# A minibinder against a Mur ligase N-terminal domain

The target was a Mur ligase N-terminal catalytic domain-containing protein from Pseudomonadota. Every structure and binding outcome here was computed, and none was measured.

Target sequence: MSKKRVHILGICGTFMGGLALLGKEKGMDISGCDNNVYPPMSDHLNDMGIEIIESYDPSHLPKAEEYVIGNSIMRGNPALEHLLSSKANIISGPEWLYSNILKNRKVIAVSGTHGKNYYHGNDCLDIPRPGY

Starting design, an 84-residue minibinder: DPDIGVVLVNDGDDSFALAVPLDEDDDDDSYRFRVLIAIEGHLFRRTIILPKLDEDEDDDDVLDRLYDAVMEILDELVEELEAQ

Predicted structure:
Amino acid sequence: MSKKRVHILGICGTFMGGLALLGKEKGMDISGCDNNVYPPMSDHLNDMGIEIIESYDPSHLPKAEEYVIGNSIMRGNPALEHLLSSKANIISGPEWLYSNILKNRKVIAVSGTHGKNYYHGNDCLDIPRPGY
Amino acid sequence: DPDIGVVLVNDGDDSFALAVPLDEDDDDDSYRFRVLIAIEGHLFRRTIILPKLDEDEDDDDVLDRLYDAVMEILDELVEELEAQ
């Protein structure tokens, strides 16, 4: 049985690395790219068998069923621009988390010092994200 | 009984945690959760075991106890990371 292939741009960020862990735990085929590849995150991802491509060169992008775009990835990023022009299946980190993990779950979301909030999983689009 | 999860996301991209039920490991006396944690560039996995209470505990009560347990783990991990 083939696994769902998911490729994460900016995979070495804390949030995006967390999403990679979640995807791996759910049985997905996770890979990613980043131009800031260094320990400790790179060691954790490597220990999980997750391939990290150390560039945003579009010629190195693998085929994937879904491309998750890290919050720090801006227009002008060569990999992002290629994915946009080829009409690839692109999704943000927060939307990916909702769609694949939180949907149909009762969720507490906490944003730093803001205290906790309760959400039904199907309504979790307001969960706080890095950078607000 | 719906699945329960806890997500902690901070303003500075420093932490992310999710606790989800372990589907096959529930027993009659406890709830069991896998906790997946990304904090300050580190990844951790933990298991939380919450004894079932006989009283009028609903899903919100279980979620509150789970949240407290997750926050305790995060506090411990922050202290460990600061000691490095």
């Amino acid at each position: 049985m083939s696994k769902k292939r998911v490729h994460i741009l900016g995979i070495c960020g804390t949030f995006m690395g967390g999403l990679a862990l979640l995807g791996k735990e759910k049985g997905m085929d996770i890979s990613g790219c980043d131009n800031n590849v260094y320990p400790p995150m790179s060691d954790h991802l490597n220990d999980m068998g997750i391939e990290i491509i150390e560039s945003y060169d579009p010629s190195h992008l693998p085929k994937a069923e879904e491309y998750v775009i890290g919050n720090s990835i801006m227009r002008g990023n060569p990999a992002l621009e290629h994915l946009l022009s080829s009409k690839a299946n692109i999704i943000s980190g927060p939307e990916w988390l909702y769609s694949n993990i939180l949907k149909n779950r009762k969720v507490i979301a906490v944003s730093g010092t803001h205290g906790k909030n309760y959400y039904h999983g199907n309504d979790c689009l307001d969960i706080p994200r890095p950078g607000y | 009984d719906p699945d329960i999860g806890v997500v902690l996301v901070n303003d500075g991209d420093d932490s992310f945690a999710l606790a989800v039920p372990l589907d096959e490991d529930d027993d009659d006396d406890s709830y069991r959760f896998r906790v997946l944690i990304a904090i300050e560039g580190h990844l951790f996995r933990r298991t939380i075991i919450l004894p079932k209470l006989d009283e009028d505990e609903d899903d919100d009560d279980v979620l509150d106890r789970l949240y407290d347990a997750v926050m305790e783990i995060l506090d411990e991990l922050v202290e460990e990371l600061e000691a490095q």

The starting design laid its sheet across the target's helices. Binder Phe16, Leu18, Leu36 and Leu43 covered a largely hydrophobic patch that included target Phe15, Leu21, Leu22, Met41 and Ile101, while binder Arg34 and Arg45 formed salt bridges with target Glu25. The binder's helix lay along target Lys106, Ile108, Val110, Lys116 and Tyr118.

Each design was made from, and compared with, the best one so far, called the reference. Mutations are always in the binder.

## The sheet and the N-terminal loop

The p.Phe16Gly design was predicted to bind less tightly than the reference. On the binder's second strand, Phe16 had rested against target Phe15, Gly18 and Leu97, whereas glycine kept no lasting contact. Removing the ring probably left this hydrophobic surface uncovered, and glycine also supports a strand poorly.

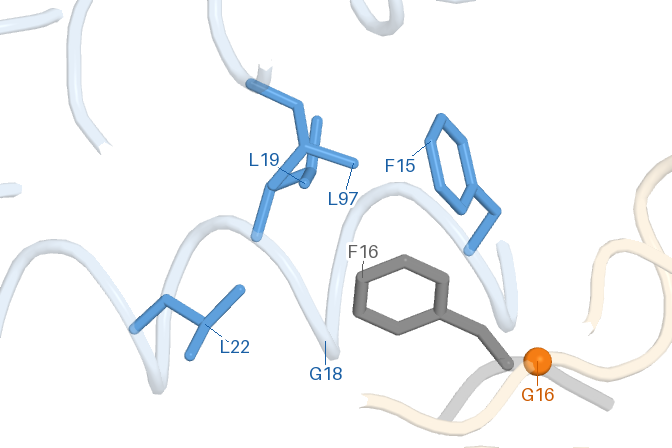
The p.Phe16Gly site beside target Phe15, Gly18, Leu22 and Leu97, with the old side chain gray, the new one orange and target residues blue. Throughout, dashed lines are the polar contacts of just the one model drawn; the text follows the consensus of the predictions, so the two can differ.

The p.Val7Glu mutation was judged strongly destabilizing for predicted binding. Val7, on the first strand, had only grazed target Ile108, and the mutant could not be placed on the target with confidence. A charge may be costly in such nonpolar surroundings, but the uncertain pose left that explanation tentative.

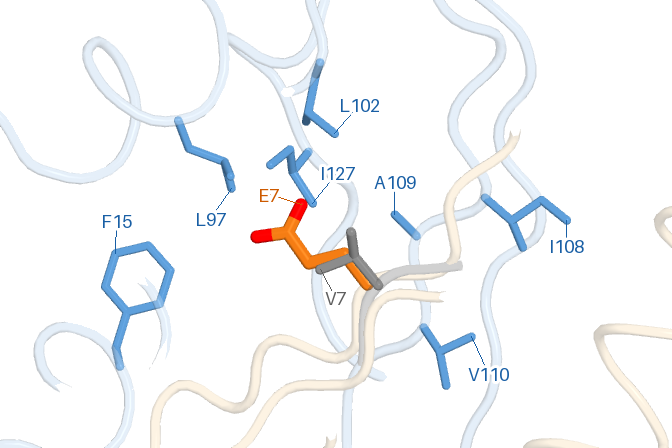
The p.Val7Glu site with target Phe15, Leu97, Ile108 and Val110.

For p.Arg34Thr, the computed result was a gain in binding, and this design became the reference. On the third strand, Arg34's salt bridge to target Glu25 gave way to a glancing threonine contact, and binder Arg45 drew away from target Leu21. These losses did not explain the gain. Threonine suits strands, which may have helped, and the salt bridge appeared dispensable in this setting.

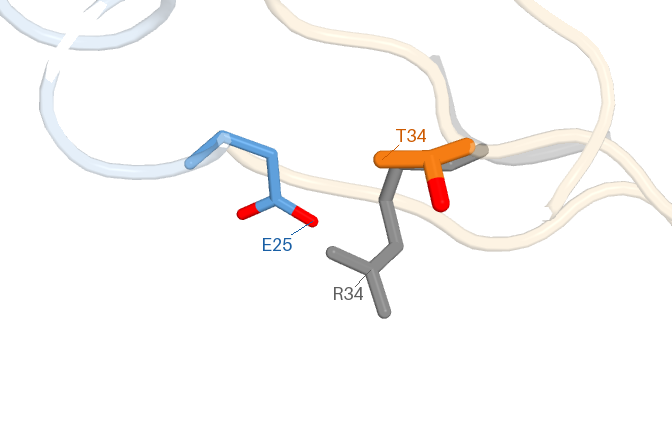
The p.Arg34Thr site with target Glu25.

With p.Phe44Thr, predicted affinity declined sharply. Phe44, on the fourth strand, had only brushed target Leu21, and threonine made no consistent contact. Binder Leu36 meanwhile shifted from target Glu25 toward Gly18. So large a loss from so marginal a contact suggested that the ring supports the binder's own fold.

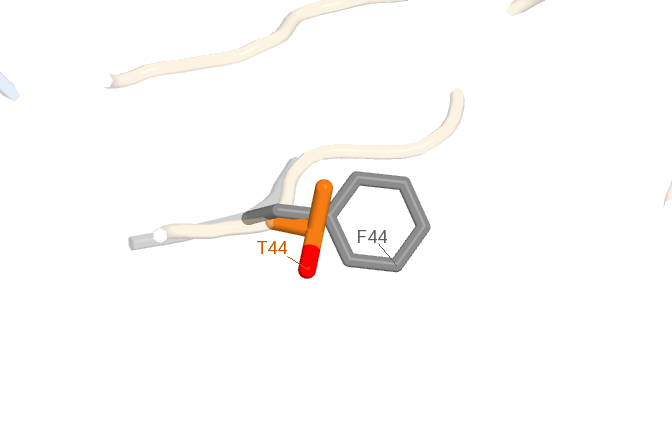
The p.Phe44Thr site, with no target residue close enough to be drawn.

When p.Asp3Thr was assessed, its modelled binding was weaker than the reference's. Asp3, in the N-terminal loop, had formed a salt bridge with target Arg105, while threonine merely skimmed Lys106. Binder Val6 picked up target Ile101 and Leu102, but this apparently did not make up for losing the acid beside a basic loop.

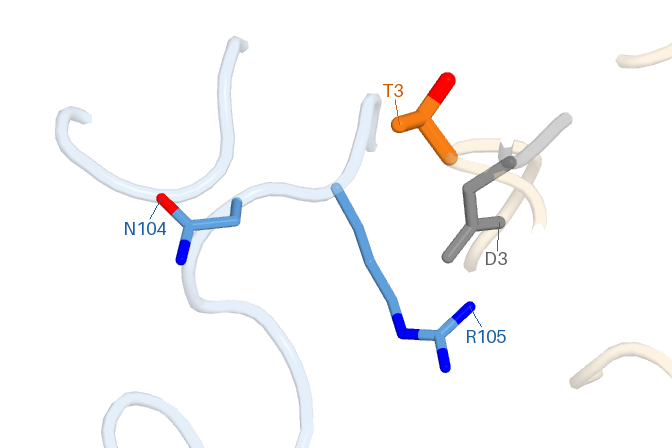
The p.Asp3Thr site with target Asn104 and Arg105.

## The first and fourth strands

The p.Asn10Arg design was expected to bind about as well as the reference, and was not kept. Asn10, on the first strand, had made a backbone hydrogen bond with target Val110. Arginine preserved it, added one with Gly112 and reached Phe15. Main-chain pairing can accommodate different side chains, which may explain the tolerance.

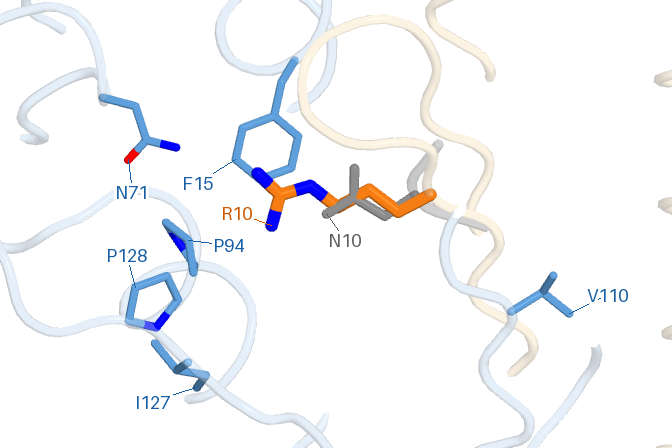
The p.Asn10Arg site with target Phe15, Asn71, Val110 and Pro128.

The p.Leu43Pro mutation came out as severely destabilizing in the binding prediction. Leu43, on the fourth strand, had nestled among target Gly17, Leu21, Met41 and His44, and proline retained only Met41 and His44. Binder Phe16, Leu18 and Leu36 also lost hydrophobic partners. With a shorter reach and no amide hydrogen, proline probably distorted the strand and loosened the wider sheet contact.

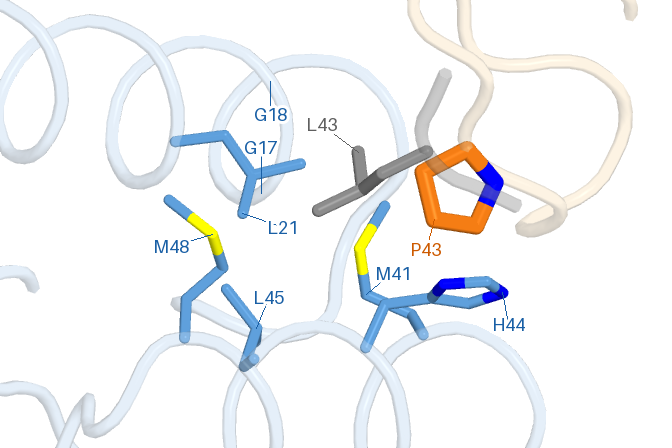
The p.Leu43Pro site with target Gly17, Leu21, Met41 and His44.

For p.Asp11Leu, the prediction was a gain over the reference, and the mutation was carried forward. Asp11, on the first strand, had lain at the edge of contact with target Gly112, and leucine had no persistent partner. The changes were nearby: binder Asn10 met target Ser111, and binder Asp14 settled against target Phe15 with a backbone hydrogen bond, although binder Phe16 left target Leu97. The benefit therefore looked indirect, perhaps because removing a charge let the adjoining loop sit closer.

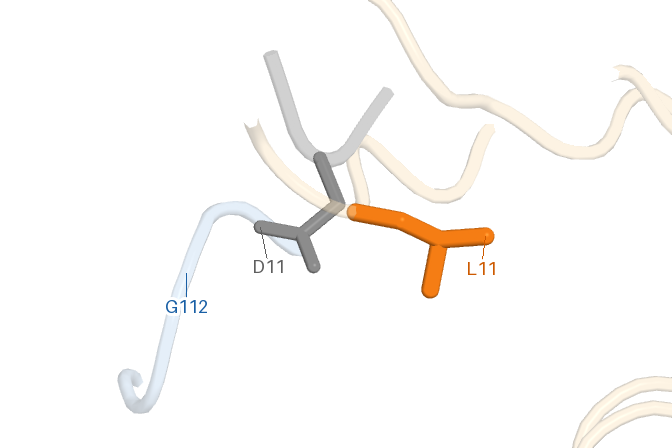
The p.Asp11Leu site with target Gly112.

With p.Asn10Tyr/p.Asp64Asn, computed affinity held steady, so the reference stayed. Tyr10 kept the backbone bond to target Val110, lost that to Gly112 and extended its contacts to Pro128 and Arg129, while binder Phe16 lost target Pro130. On the binder's helix, Asn64 replaced the salt bridge to target Lys116 with a hydrogen bond and still bonded to Tyr118. Both mutations may have been harmless, or their effects may have cancelled.

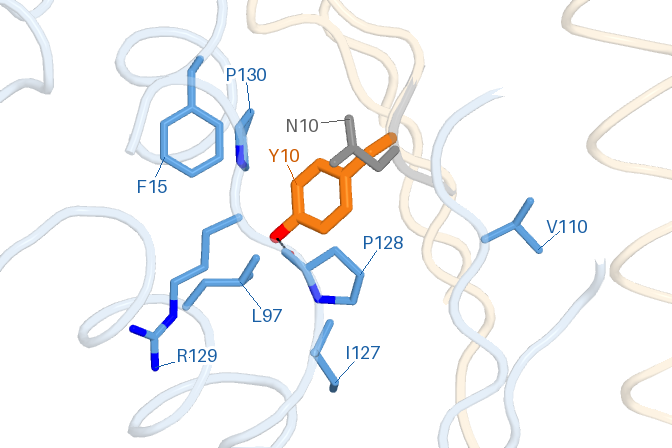
The p.Asn10Tyr site with target Val110, Pro128, Arg129 and Pro130.

The p.Asn10Arg/p.Glu24Tyr design had far weaker modelled binding than the reference. Arg10 kept the backbone bonds to target Val110 and Gly112 but lost Pro130, and binder Asp14 came away from target Phe15. Binder loop position 24 had no regular target contact as either glutamate or tyrosine. The earlier tolerance of Arg10 cast suspicion on Tyr24, but that result predated Leu11, so neither mutation could be blamed alone.

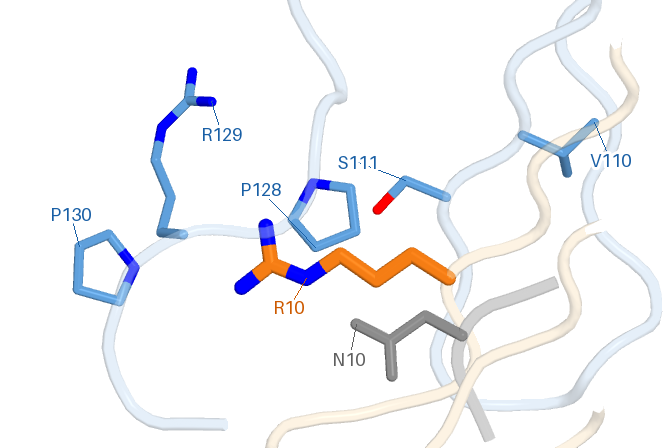
The p.Asn10Arg site with target Val110, Ser111, Arg129 and Pro130.

## The polar rim and the binder's helix

The p.Asp14Glu design was predicted to bind as well as the reference, and was not adopted. In the loop before the second strand, glutamate kept the backbone bond and contact with target Phe15 but gave up aspartate's hydrogen bond to target Asn71. That side-chain bond seemed to contribute little.

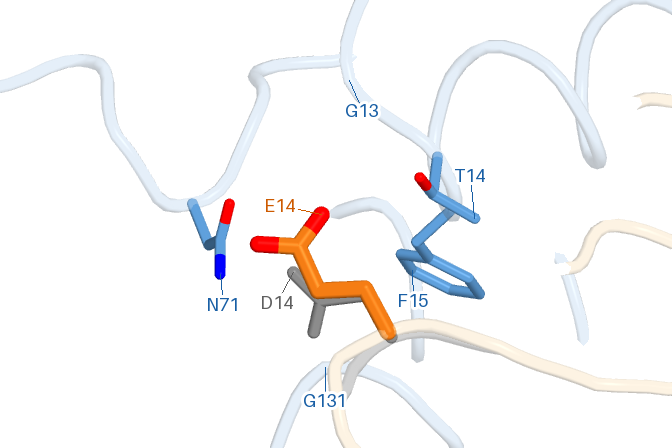
The p.Asp14Glu site with target Thr14, Phe15 and Asn71.

The p.Asp64Gln mutation was rated neutral for predicted binding and was set aside. Asp64 had reached from the helix to form a salt bridge with target Lys116 and a hydrogen bond with Tyr118, and glutamine maintained neither. Exposed polar pairs compete with water and often yield little net benefit, which could explain why these were expendable.

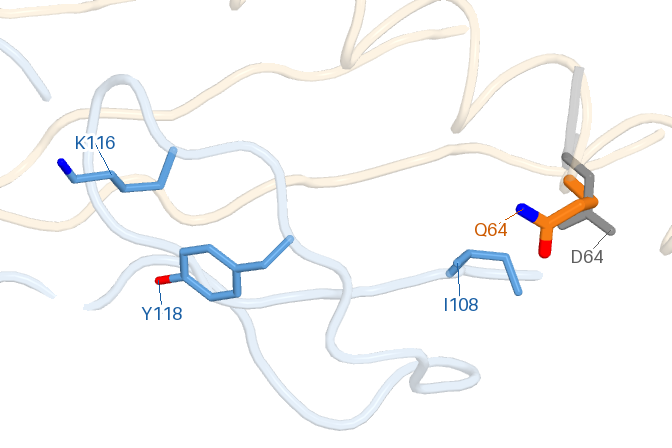
The p.Asp64Gln site with target Ile108, Lys116 and Tyr118.

For p.Val6Glu, the computed result was parity, leaving the reference unchanged. On the first strand, glutamate kept the backbone bonds with target Lys106 and Ile108, and traded valine's contact with Val107 for a salt bridge to Arg105. Neighbors along a strand point in opposite directions, so an acid at position 6 could probably find a basic partner unavailable to position 7.

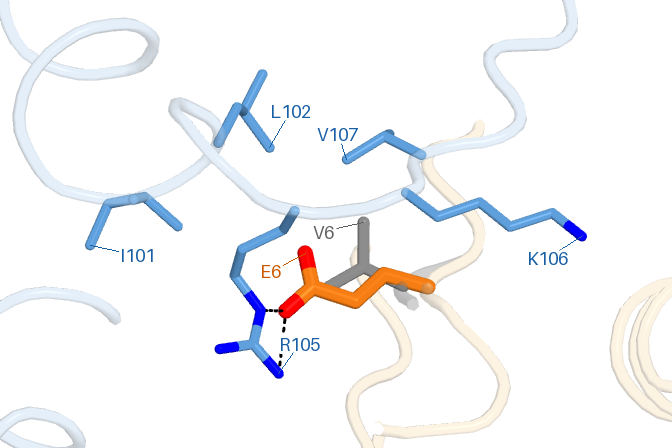
The p.Val6Glu site with target Arg105, Lys106 and Val107.

With p.Asp64Pro, predicted affinity fell steeply. Proline lost the bonds to target Lys116 and Tyr118, but glutamine had lost them without penalty. The likelier cause was proline's disruption of the binder's helix, which it can kink and deprive of an internal hydrogen bond.

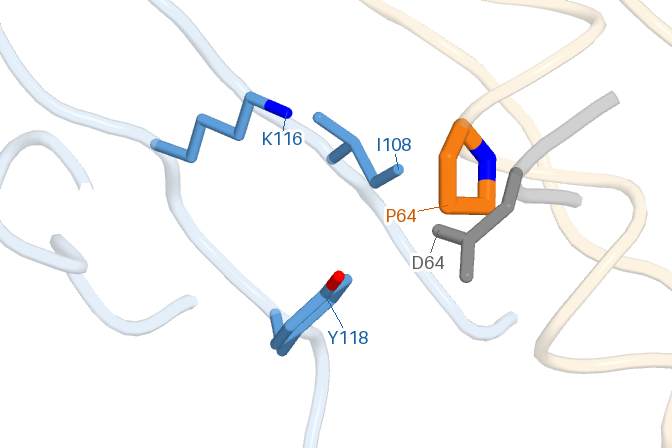
The p.Asp64Pro site with target Ile108, Lys116 and Tyr118.

## The face against the target's helices

The p.Phe16Val design showed much weaker computed binding than the reference. Binder Phe16 by then spanned target Phe15, Gly18 and Pro130, while valine reached only Phe15. Because valine is hydrophobic and favors strands, the loss pointed to a need for the ring's size and shape.

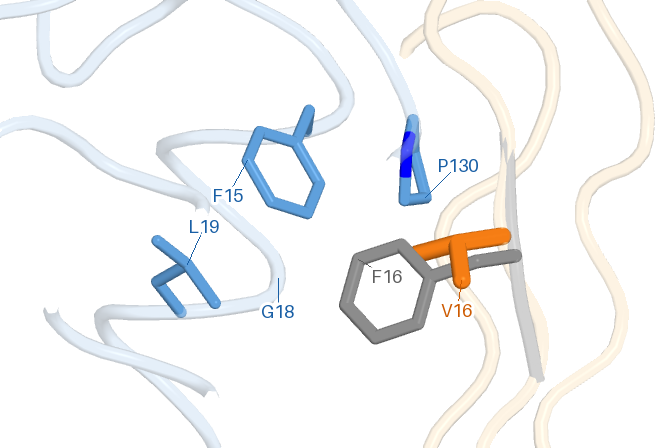
The p.Phe16Val site with target Phe15, Gly18, Leu19 and Pro130.

The p.Phe16Gly mutation, now made alongside Leu11 and Thr34, was expected to bind far less tightly than the reference. All of the ring's contacts disappeared, binder Asp14 lost its bond to target Asn71, and binder Leu18 left target Ile101. The ring may thus also help seat its neighbors.

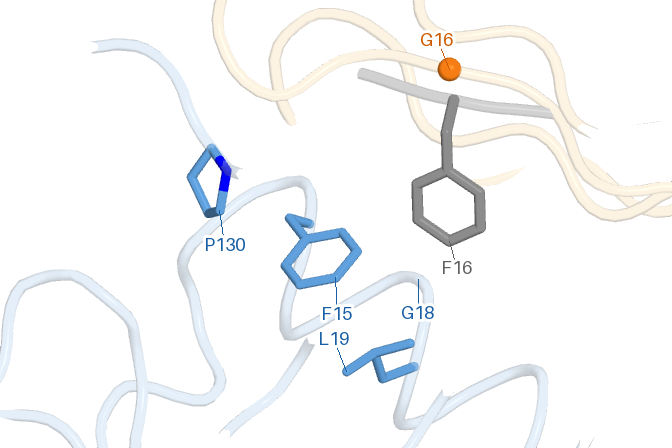
The p.Phe16Gly site with target Phe15, Gly18, Leu19 and Pro130.

The p.Thr34Arg/p.Leu36Met pair was predicted to stabilize binding, and this design became the reference. Arg34 regained its salt bridge with target Glu25, and Met36 covered target Leu21, Leu22 and Glu25 as leucine had. Binder Phe16 also reached target Leu22, and binder His42 lay against target His44. Flexible methionine may have let the sheet fit more closely. Since threonine had outperformed arginine beside Leu36, either methionine or the combination plausibly mattered, but neither mutation was tested alone on this background.

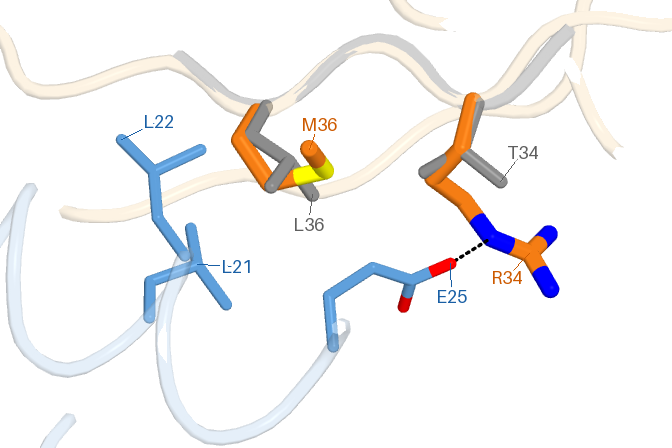
The p.Thr34Arg/p.Leu36Met sites with target Leu21, Leu22 and Glu25.

For p.Met36Leu/p.Leu43Phe, the prediction was a large loss relative to the reference. Leu36 touched target Gly18 and Leu22 but no longer Leu21 or Glu25. Phe43 exchanged target Gly17 for Gly18 and lost the hydrogen bond between its backbone and His44, while binder Asp14 left target Phe15. Leu36 had been accommodated in earlier designs, so the bulky ring may have displaced the sheet, though the two effects were not separated.

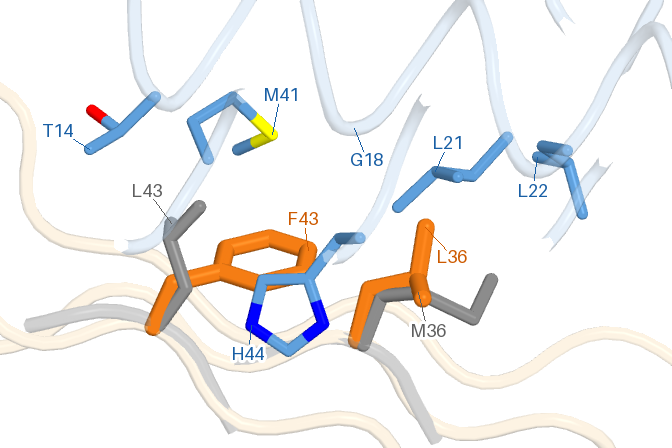
The p.Met36Leu/p.Leu43Phe sites with target Gly18, Leu21, Met41 and His44, the old binder laid onto the new pose.

## The final design

The best design overall was p.Asp11Leu/p.Leu36Met relative to the start, position 34 having returned to arginine. It was predicted to bind far better than the starting design, with a confidently modelled interface.

Final sequence: DPDIGVVLVNLGDDSFALAVPLDEDDDDDSYRFRVMIAIEGHLFRRTIILPKLDEDEDDDDVLDRLYDAVMEILDELVEELEAQ

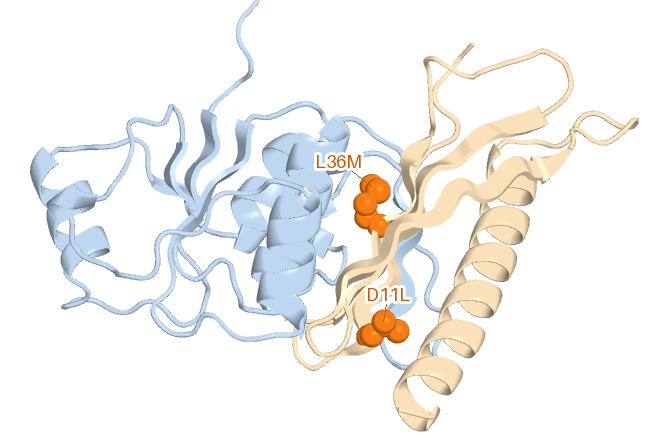
The final complex, with the target pale blue, the binder pale orange and the side chains that differ from the start as orange spheres.

## What the target wants

The predictions favored a sheet that covers the target's hydrophobic helical face and pairs its first strand with the target backbone from Lys106 to Gly112. On the binder, they favored a large aromatic at 16 against target Phe15, leucine at 43 among target Leu21, Met41 and His44, and methionine at 36, together with Arg34, over target Leu21, Leu22 and Glu25. Binder Leu11 and Phe44 were preferred despite little direct contact, as was an acid at binder position 3 for target Arg105.

Binder positions 6, 10, 14 and 64 tolerated some substitutions, and extra contacts there brought no predicted gain. The predictions argued against shrinking Phe16 or Phe44, placing an acid at 7, or putting proline at 43 or 64. Tyr24 and Phe43 also warrant caution, although each appeared only alongside another mutation.